# Nanobody replacements against catechol O-methyltransferase

The target, catechol O-methyltransferase from leotiomyceta: MDQQKKRHHGGEGSILERSKEQQQQLREHILSQPAGKYVGKPWDLIQDIEAFATEKRLPMIFKSAKIQTSKGVLAALDPKPKTVVEFGTFVGTSAIAWAAMLQEFNGADAQDIKVFTFEFDESVAAVARDIIKTAGLDKIIEVHVGPGSESLKKLHAEGRVQQGQLDVVFIDHWEKHYLPDLKLCEELKLFHAGSVALADNTDMPGAPDYLAYVKKGGDGPVKYESESLVSQNERGPSIVEASKIVAV

The starting nanobody, numbered sequentially along the chain: QVQLQESGGGLVQAGGSLRLSCAASGNIFSIYAMGWYRQAPGKEREFVASISDDGSTNYADSVKGRFTISRDNAKNTVYLQMNSLKPEDTAVYYCAVRAFLGPDVRYSDLYWGQGTQVTVSS

Backbone model:
């Protein structure tokens, strides 16, 4: 009971099962497109994912309005970001967006841009990897399976995300983990002054401990200045909390 | 699909009180968060209050101290107690729910109610 939420009716037709079927249908749809269609065209891929999700009612797609708002935040960074860590890959839409932005900011052939994205569910991660590969982004985007905190610790221990190296963290997984995983970035000293943290859906379902923490500016050496970035879409307001690290 | 059934809207004098409720039902694993948004004529829909499954609450600054959100998890019902109502609280109030898709922390997009009119006369 405590490991599995009570299901409203027995297994068949559940939102989770339908979502997993739709993820496989998305994968099949994208992979069925002409070879090379998305190479060098990550925004076309993102648009096609959004169109599929709208048509098939696939939830949890990071939408274009939030992407554009987030792009404005990243574009304002100086120096331009090169390393992104993402908690919550899902089917890869946001990871592809981050990689596309990094290429735009640093050059399509930049050798030092990287997106590390963490997905708990192996089958979801496999879908994301296949989709990412269709755009030729599999050398820039790494999908790591398992708890995001464990993946981040491993990357740091391996020297792949070093002290001061993290330019952007995007937090879009289970909201109860938002603050602990932000604090993990602090504990590993990954931020520099000028880093930014972006957190999705902080109004609803709510990450009140995360919001309180970043809005008061943090409680240790890492200091934050935060802004709630609101965009409107067909389903109502959508909020990303942007927190600039102003001191470490 | 999730169905949201709202009640409690109406006309009230300034300084008065109303209690909105919204019951969620349908094919869901469980409810993660419930909340309220509102939309005044000519304005964008705005956040009012939310409550997570552990009881943590969040309020827009314009309603702090006057509105109280609560939930009854056994009934999958969220309540908004609105006290000291002002004419600027006049809006259509929308219930919103975010459901877990399963135990692996996947969750739905927001489900929306049809809205209930609240009108505060001076």
């Amino acid at each position: 009971m405590d490991q599995q939420k009570k299901r409203h009716h027995g297994g068949e037709g559940s939102i989770l099962e339908r979502s997993k079927e739709q993820q496989q249908q998305l994968r099949e749809h994208i992979l069925s497109q002409p070879a090379g269609k998305y190479v060098g065209k990550p925004w076309d891929l993102i648009q096609d994912i959004e169109a599929f999700a709208t048509e098939k009612r696939l939830p949890m797609i990071f939408k274009s309005a939030k992407i554009q708002t987030s792009k404005g935040v990243l574009a304002a960074l100086d120096p331009k970001p090169k390393t992104v860590v993402e908690f919550g890959t899902f089917v890869g839409t946001s990871a592809i967006a981050w990689a596309a932005m990094l290429q735009e900011f640093n050059g399509a052939d930049a050798q030092d841009i990287k997106v590390f994205t963490f997905e708990f569910d192996e089958s979801v991660a496999a879908v994301a990897r296949d989709i990412i590969k269709t755009a030729g982004l599999d050398k820039i985007i790494e999908v790591h399976v398992g708890p995001g905190s464990e993946s981040l610790k491993k990357l740091h221990a391996e020297g792949r995300v070093q002290q001061g190296q993290l330019d952007v963290v995007f937090i879009d997984h289970w909201e109860k983990h938002y603050l602990p995983d932000l604090k993990l970035c602090e504990e590993l000293k990954l931020f520099h002054a000028g880093s930014v943290a972006l957190a999705d859906n902080t109004d609803m379902p709510g990450a009140p401990d995360y919001l309180a923490y970043v809005k008061k500016g943090g409680d240790g050496p890492v200091k934050y200045e935060s802004e709630s970035l609101v965009s409107q879409n067909e389903r109502g307001p959508s909020i990303v909390e942007a927190s600039k690290i102003v001191a470490v | 699909q999730v169905q949201l059934q709202e009640s409690g809207g109406g006309l009230v004098q300034a300084g008065g009180s109303l209690r909105l409720s919204c019951a969620a039902s349908g094919n869901i694993f469980s409810i993660y968060a419930m909340g309220w948004y509102r939309q005044a004529p000519g304005k964008e829909r705005e956040f009012v209050a939310s409550i997570s499954d552990d009881g943590s609450t969040n309020y827009a600054d314009s309603v702090k101290g006057r509105f109280t959100i609560s939930r009854d998890n056994a009934k999958n019902t969220v309540y908004l107690q609105m006290n000291s109502l002002k004419p600027e609280d006049t809006a259509v109030y929308y219930c919103a729910v975010r459901a877990f898709l399963g135990p692996d922390v996947r969750y739905s997009d927001l489900y929306w109610g049809q809205g209930t009119q609240v009108t505060v006369s001076s």

All structures and binding effects were predicted by computer, not measured.

## Round 1: S52->Y and D53->G

With S52->Y and D53->G in CDR2, the running best, still the starting design, was predicted to remain the better binder. S52 had grazed target P205, and D53 had formed a salt bridge with target K176. The variant could not be placed reliably, perhaps because tyrosine crowded the site or glycine removed the charge.

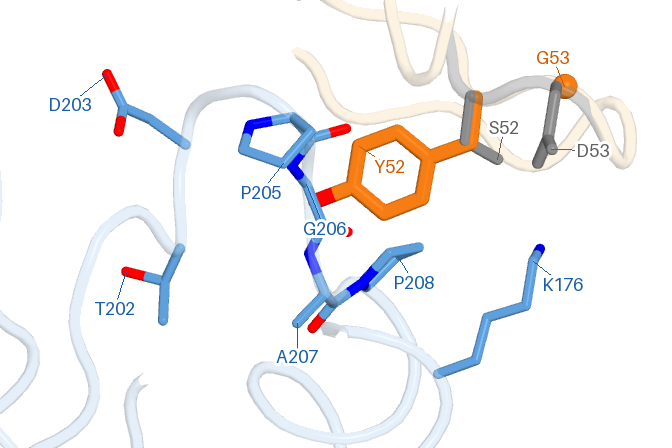
S52->Y and D53->G on the earlier pose near target K176 and P205, with old side chains gray, new ones orange and target residues blue. Each close-up shows one of several predicted models, with close polar atoms joined by dashes; the text goes by what most predictions agree on, which may be fewer bonds.

## Round 2: F29->R and S56->W

The binder with F29->R and S56->W was expected to bind less avidly than the running best. F29 in CDR1 had rested against target K6 and R7, and S56 in CDR2 had brushed target P208. No dependable pose emerged, although arginine beside basic residues might have been repelled.

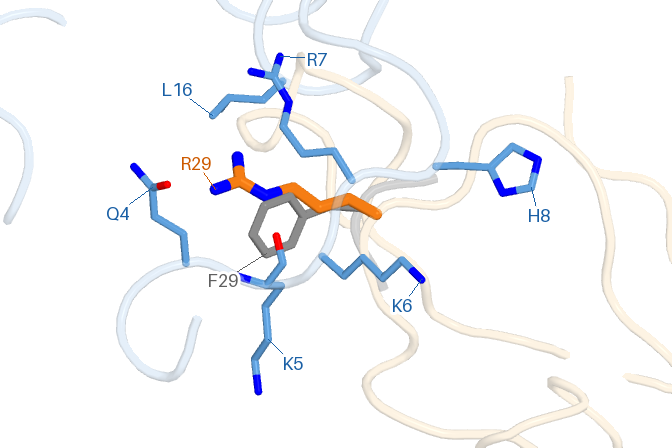
F29->R on the earlier pose near target K6 and R7.

## Round 3: D54->E and R106->K

With D54->E and R106->K, predicted binding improved, and both were carried forward. In CDR2, E54 lost the salt bridge to target K176, as did neighboring D53. In CDR3, K106 still touched target M60 but gave up target F90 and E119. Binder V105 gained target L16, and L110 a backbone hydrogen bond to target R235, but the contacts did not clearly explain the improvement.

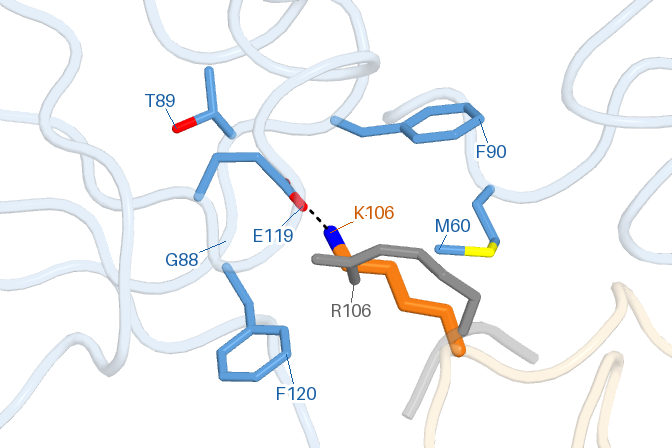
R106->K near target M60, F90 and E119.

## Round 4: Y32->F and R98->Y

Against Y32->F and R98->Y, the running best stayed ahead in predicted binding. Y32 in CDR1 had hydrogen-bonded to target E175, and R98 in CDR3 to the backbone of target M204. Phenylalanine lacks the hydroxyl and tyrosine lacks arginine's flexible, charged tip, but the pose was too uncertain to assign blame.

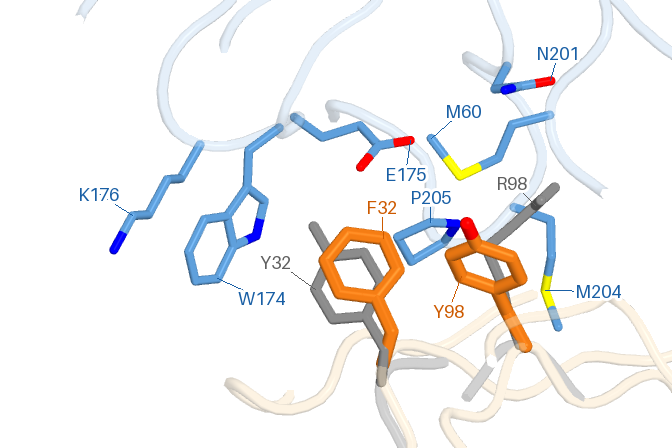
Y32->F and R98->Y on the earlier pose near target E175, M204 and P205.

## Round 5: M34->L and D109->Y

The binder with M34->L and D109->Y was expected to bind less tightly. M34 in CDR1 had only skimmed target M204, whereas D109 in CDR3 had lain against target P59 and hydrogen-bonded to the target's M60 backbone. A ring may have fitted poorly there, though no trustworthy pose was found.

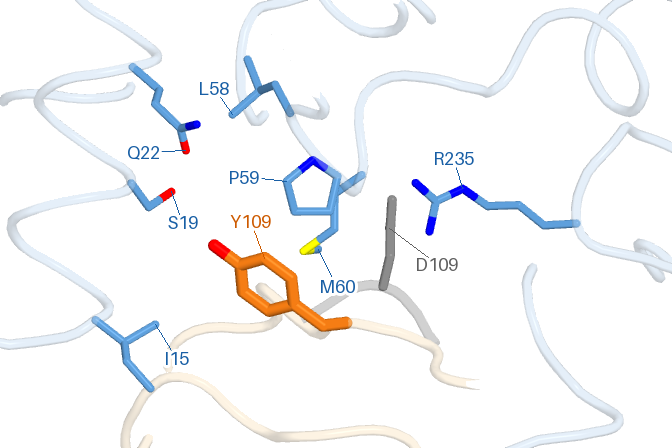
D109->Y near target P59, M60 and R235.

## Round 6: S56->R and V105->R

With S56->R and V105->R, predicted binding improved greatly, and this became the running best. R56 lay against target P208, which serine had only grazed. In CDR3, position 105 exchanged target L16 for target W174, whose ring suits arginine's flat, positive tip. Binder E54 also formed a salt bridge with target K176. Either arginine's longer reach could have helped.

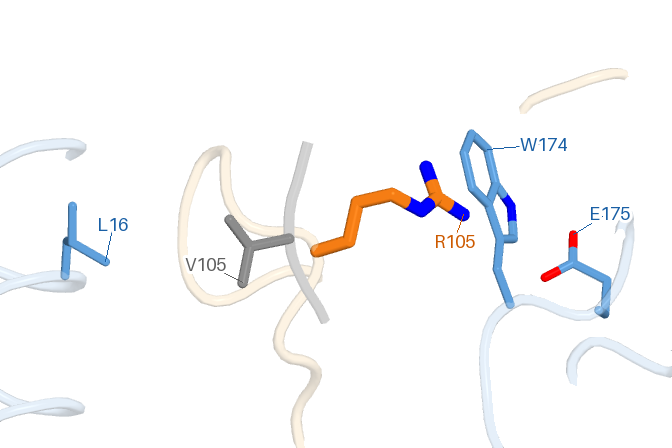
V105->R near target L16, W174 and E175.

## Round 7: S108->A and D109->N

Against S108->A and D109->N in CDR3, the running best was predicted to be much the better binder. S108 had brushed target P59, while D109 had touched it and formed a salt bridge with target R235. Neither replacement held a lasting contact, and the binder moved. Neutralizing the aspartate may have loosened this edge.

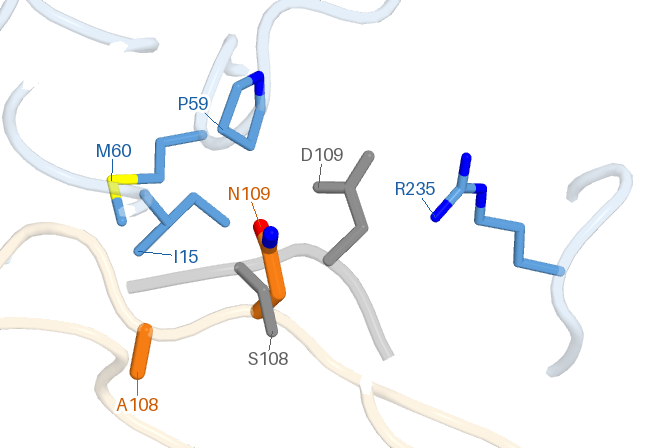
S108->A and D109->N near target P59 and R235.

## Round 8: S52->T and R98->I

The binder with S52->T and R98->I was expected to bind far less avidly. T52, like serine, only grazed target P205. I98 lay against target M204 and P205, but its hydrocarbon side chain could not reproduce arginine's hydrogen bond to the M204 backbone. The binder settled differently, suggesting that greasy contact was a poor substitute.

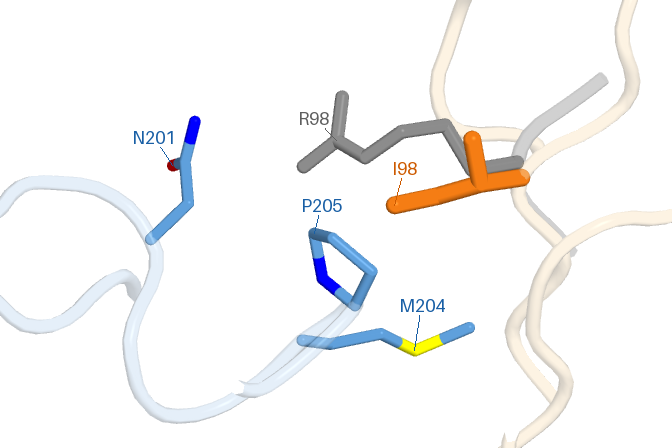
R98->I near target N201, M204 and P205.

## Round 9: T57->A and D104->E

With T57->A and D104->E, predicted binding worsened. Position 57 in CDR2 stayed marginal to target P208. In CDR3, D104 had sat near the like-charged target D121, and E104 reached target F120 instead. However, binder K106 lost target F90 and binder Y107 lost target M60, which may have outweighed that relief.

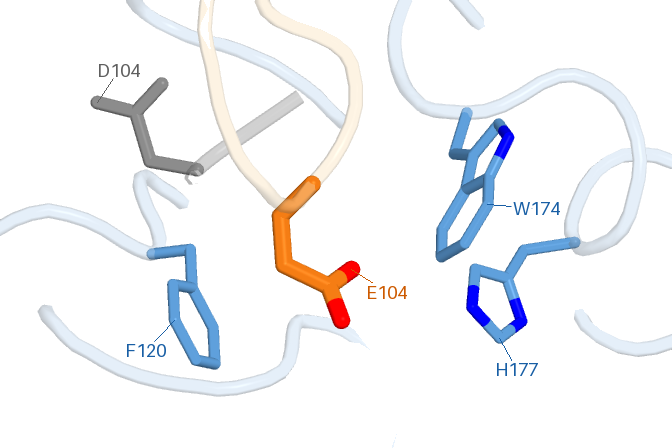
D104->E near target F120 and W174, with the old binder laid onto the new pose.

## Round 10: N58->K and R105->Y

Against N58->K and R105->Y, the running best kept a large predicted lead. N58 in CDR2 had hydrogen-bonded to the backbone of target T202 and D203, and R105 had rested on target W174. The variant had no reliable pose. Lysine may have been too long for the amide's role, and tyrosine removed the charge beside the ring.

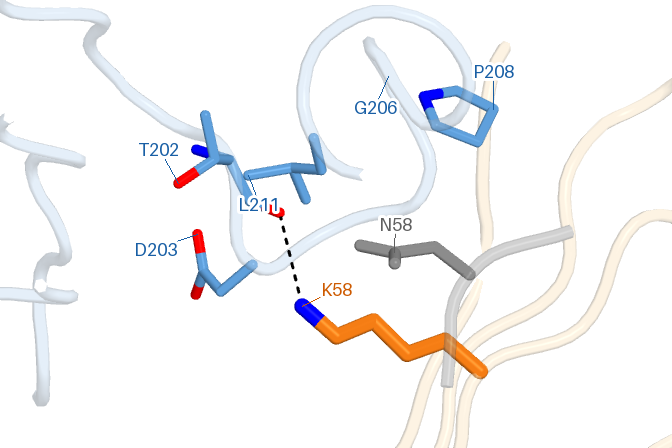
N58->K near target T202, D203 and G206.

## Round 11: S52->G, R56->Y and N58->G

The binder with S52->G, R56->Y and N58->G was expected to bind far more weakly, and its placement was uncertain. Glycine removed the N58 amide that had held the target backbone, and tyrosine replaced the arginine against target P208. The paired glycines may also have made CDR2 too flexible.

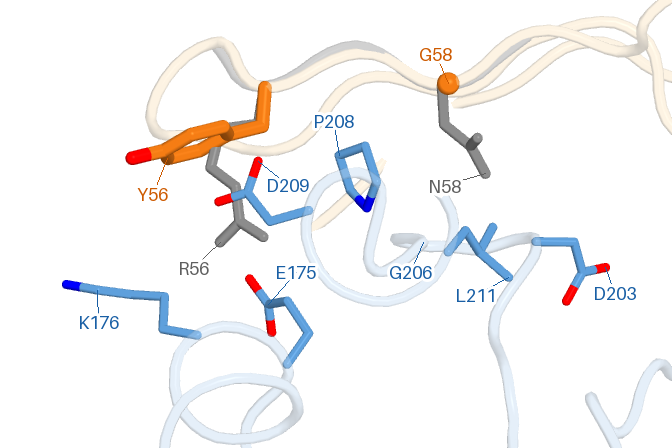
R56->Y and N58->G on the earlier pose near target D203 and P208.

## Round 12: S52->D and L101->I

With S52->D and L101->I, predicted binding fell sharply. D52 still skimmed target P205 but put an acid where serine had approached target E175. In CDR3, position 101 left target P59 for target I15 and a backbone hydrogen bond with target L16. The binder shifted and R105 lost target W174, possibly the costlier change.

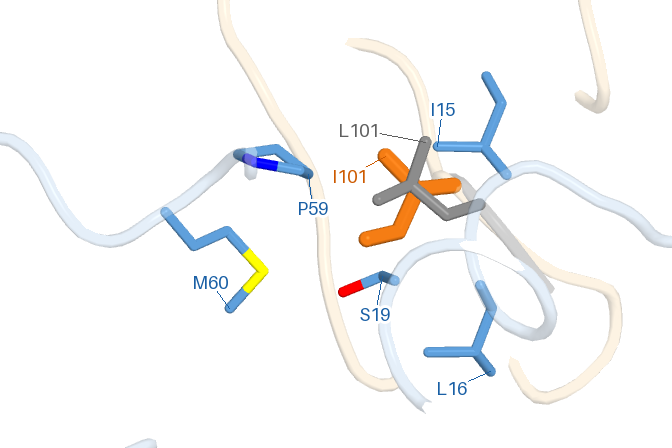
L101->I near target I15, L16 and P59.

## Round 13: A33->P, Y107->K and D109->F

Against A33->P, Y107->K and D109->F, the running best was predicted to bind far better. P33 in CDR1 kept target P205 but lost target M204. K107 in CDR3 added target F90 but lacked tyrosine's hydrogen bond to target N201, and F109 could not pair with target R235. The binder moved, perhaps because new packing did not repay the polar losses.

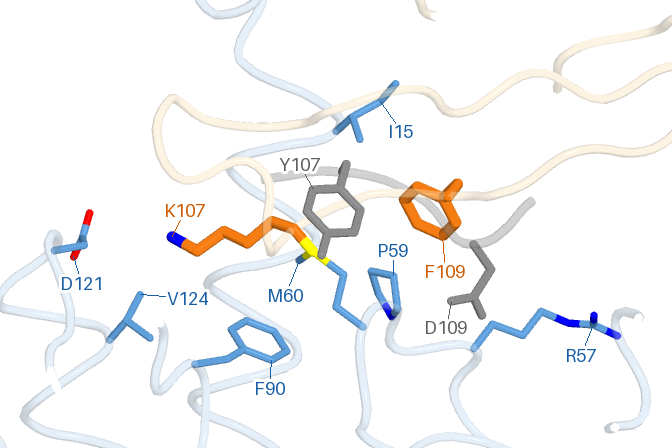
Y107->K and D109->F near target P59, M60 and F90.

## Round 14: A33->G and S50->D

The binder with A33->G and S50->D was expected to bind much less avidly. A33 had nestled against target M204 and P205, and S50 in CDR2 had hydrogen-bonded to the backbone of target D203 and P205. No convincing pose was found. Glycine removed a methyl group, while aspartate, a poor hydrogen-bond donor, may have been repelled by D203.

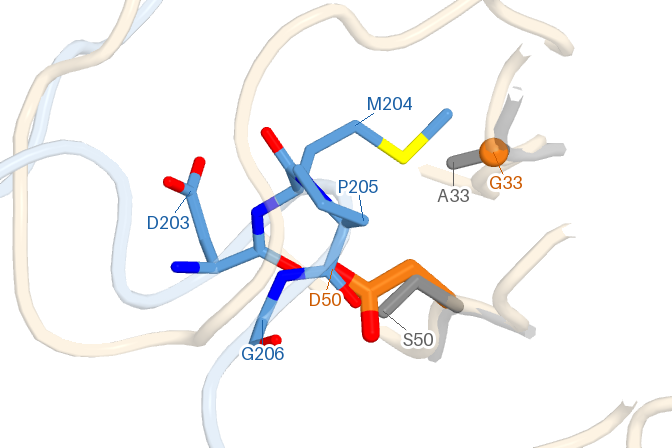
A33->G and S50->D on the earlier pose near target D203, M204 and P205.

## Round 15: F100->P and D104->G

With F100->P and D104->G in CDR3, predicted binding improved, and both were kept. F100 had held no lasting contact, whereas P100 brushed target I15 and L16. G104 removed the acid near target D121 and made a backbone-to-backbone hydrogen bond with target W174. Less repulsion or a reshaped loop may have helped, even though binder Y32 lost its hydrogen bond to target E175.

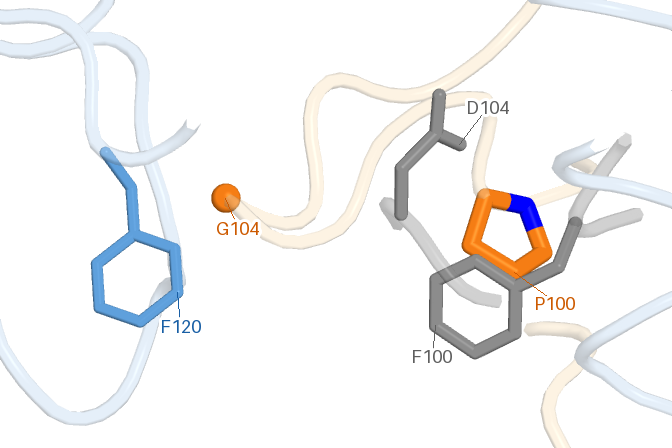
F100->P and D104->G near target F120, with the old binder laid onto the new pose.

## Round 16: S108->V and D109->W

Against S108->V and D109->W, the running best remained far ahead in predicted binding. V108 only grazed target P59, where serine had sat closely. W109 exchanged salt bridges with target K63 and R235 for contact with target I15, R57 and P59, and the binder shifted. A large neutral ring apparently suited this basic patch poorly.

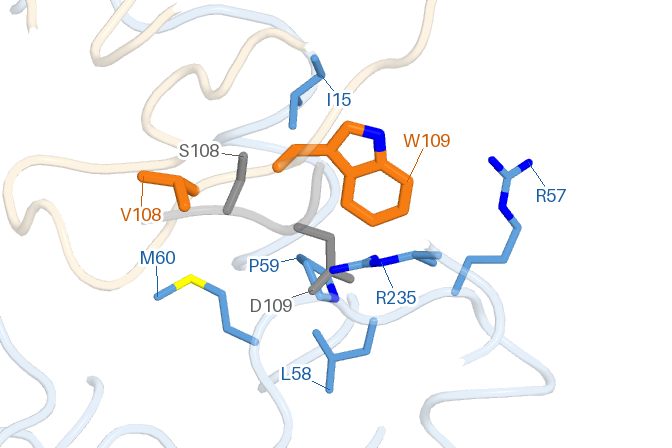
S108->V and D109->W near target I15, P59 and R235, with the old binder laid onto the new pose.

## Round 17: I28->S, K106->R and L110->S

The binder with I28->S, K106->R and L110->S was expected to bind more avidly and became the running best. S28 in CDR1 skimmed target S14 and I15, where isoleucine had made no lasting contact. The restored R106 kept lysine's contact with target F90 and salt bridge with target D172. It added hydrogen bonds to target S94 and the backbone of target G88 and T89, as arginine's branched tip allows. S110 in CDR3 traded target M204 for a backbone hydrogen bond to target R235. The richer network plausibly helped, but no replacement was tested alone.

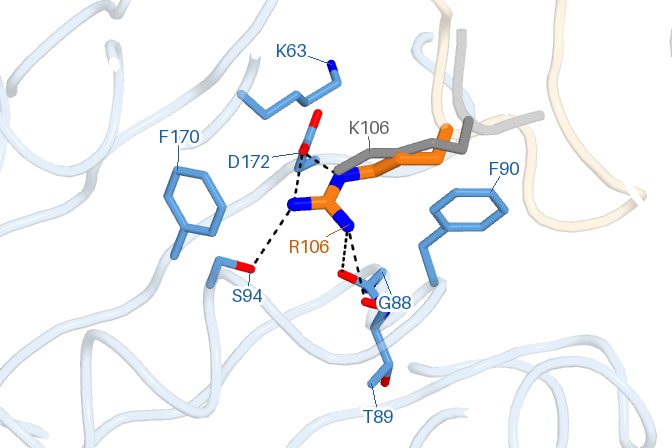
K106->R near target G88, T89, F90, S94 and D172.

## The overall best

The design from round 17 was the overall best: QVQLQESGGGLVQAGGSLRLSCAASGNSFSIYAMGWYRQAPGKEREFVASISDEGRTNYADSVKGRFTISRDNAKNTVYLQMNSLKPEDTAVYYCAVRAPLGPGRRYSDSYWGQGTQVTVSS

It carried I28->S, D54->E, S56->R, F100->P, D104->G, V105->R and L110->S. Its interface was modelled with confidence, and its predicted binding was far better than the starting design's.

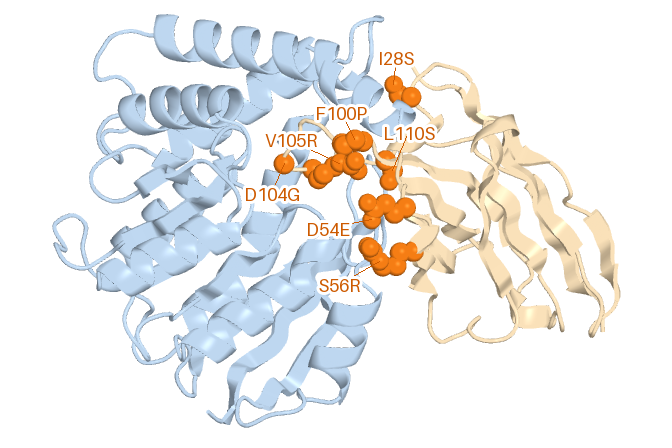
The final complex, with the target pale blue, the binder pale orange and side chains that differ from the start as orange spheres.

## What the target wanted from a binder

The predictions favored hydrogen-bonding side chains against the target loop from N201 to G206, supplied by binder S50, N58 and R98, with a small A33 against target P205. The binder's framework residues Y37, E44, R45, F47 and W112, never varied, held target D203, Q232, R235 and P237.

In CDR3, the predictions favored arginine at 105 against target W174, and proline at 100 together with glycine at 104. Position 106 suited a basic residue, finally arginine facing target D172, while binder L101 covered target M60 and F90. In CDR2, the favored designs had glutamate at 54 near target K176 and arginine at 56, although R56 held no lasting contact in the final model.

The predictions disfavored variants with aromatics at binder 56 or 109, aspartate at 50, or any tested replacement of A33, S52, N58 or R98. Every variant that replaced D109 also lost, although its salt bridge with target R235 came and went among the winners. Since replacements always came in groups, these preferences applied most safely to the combinations tried.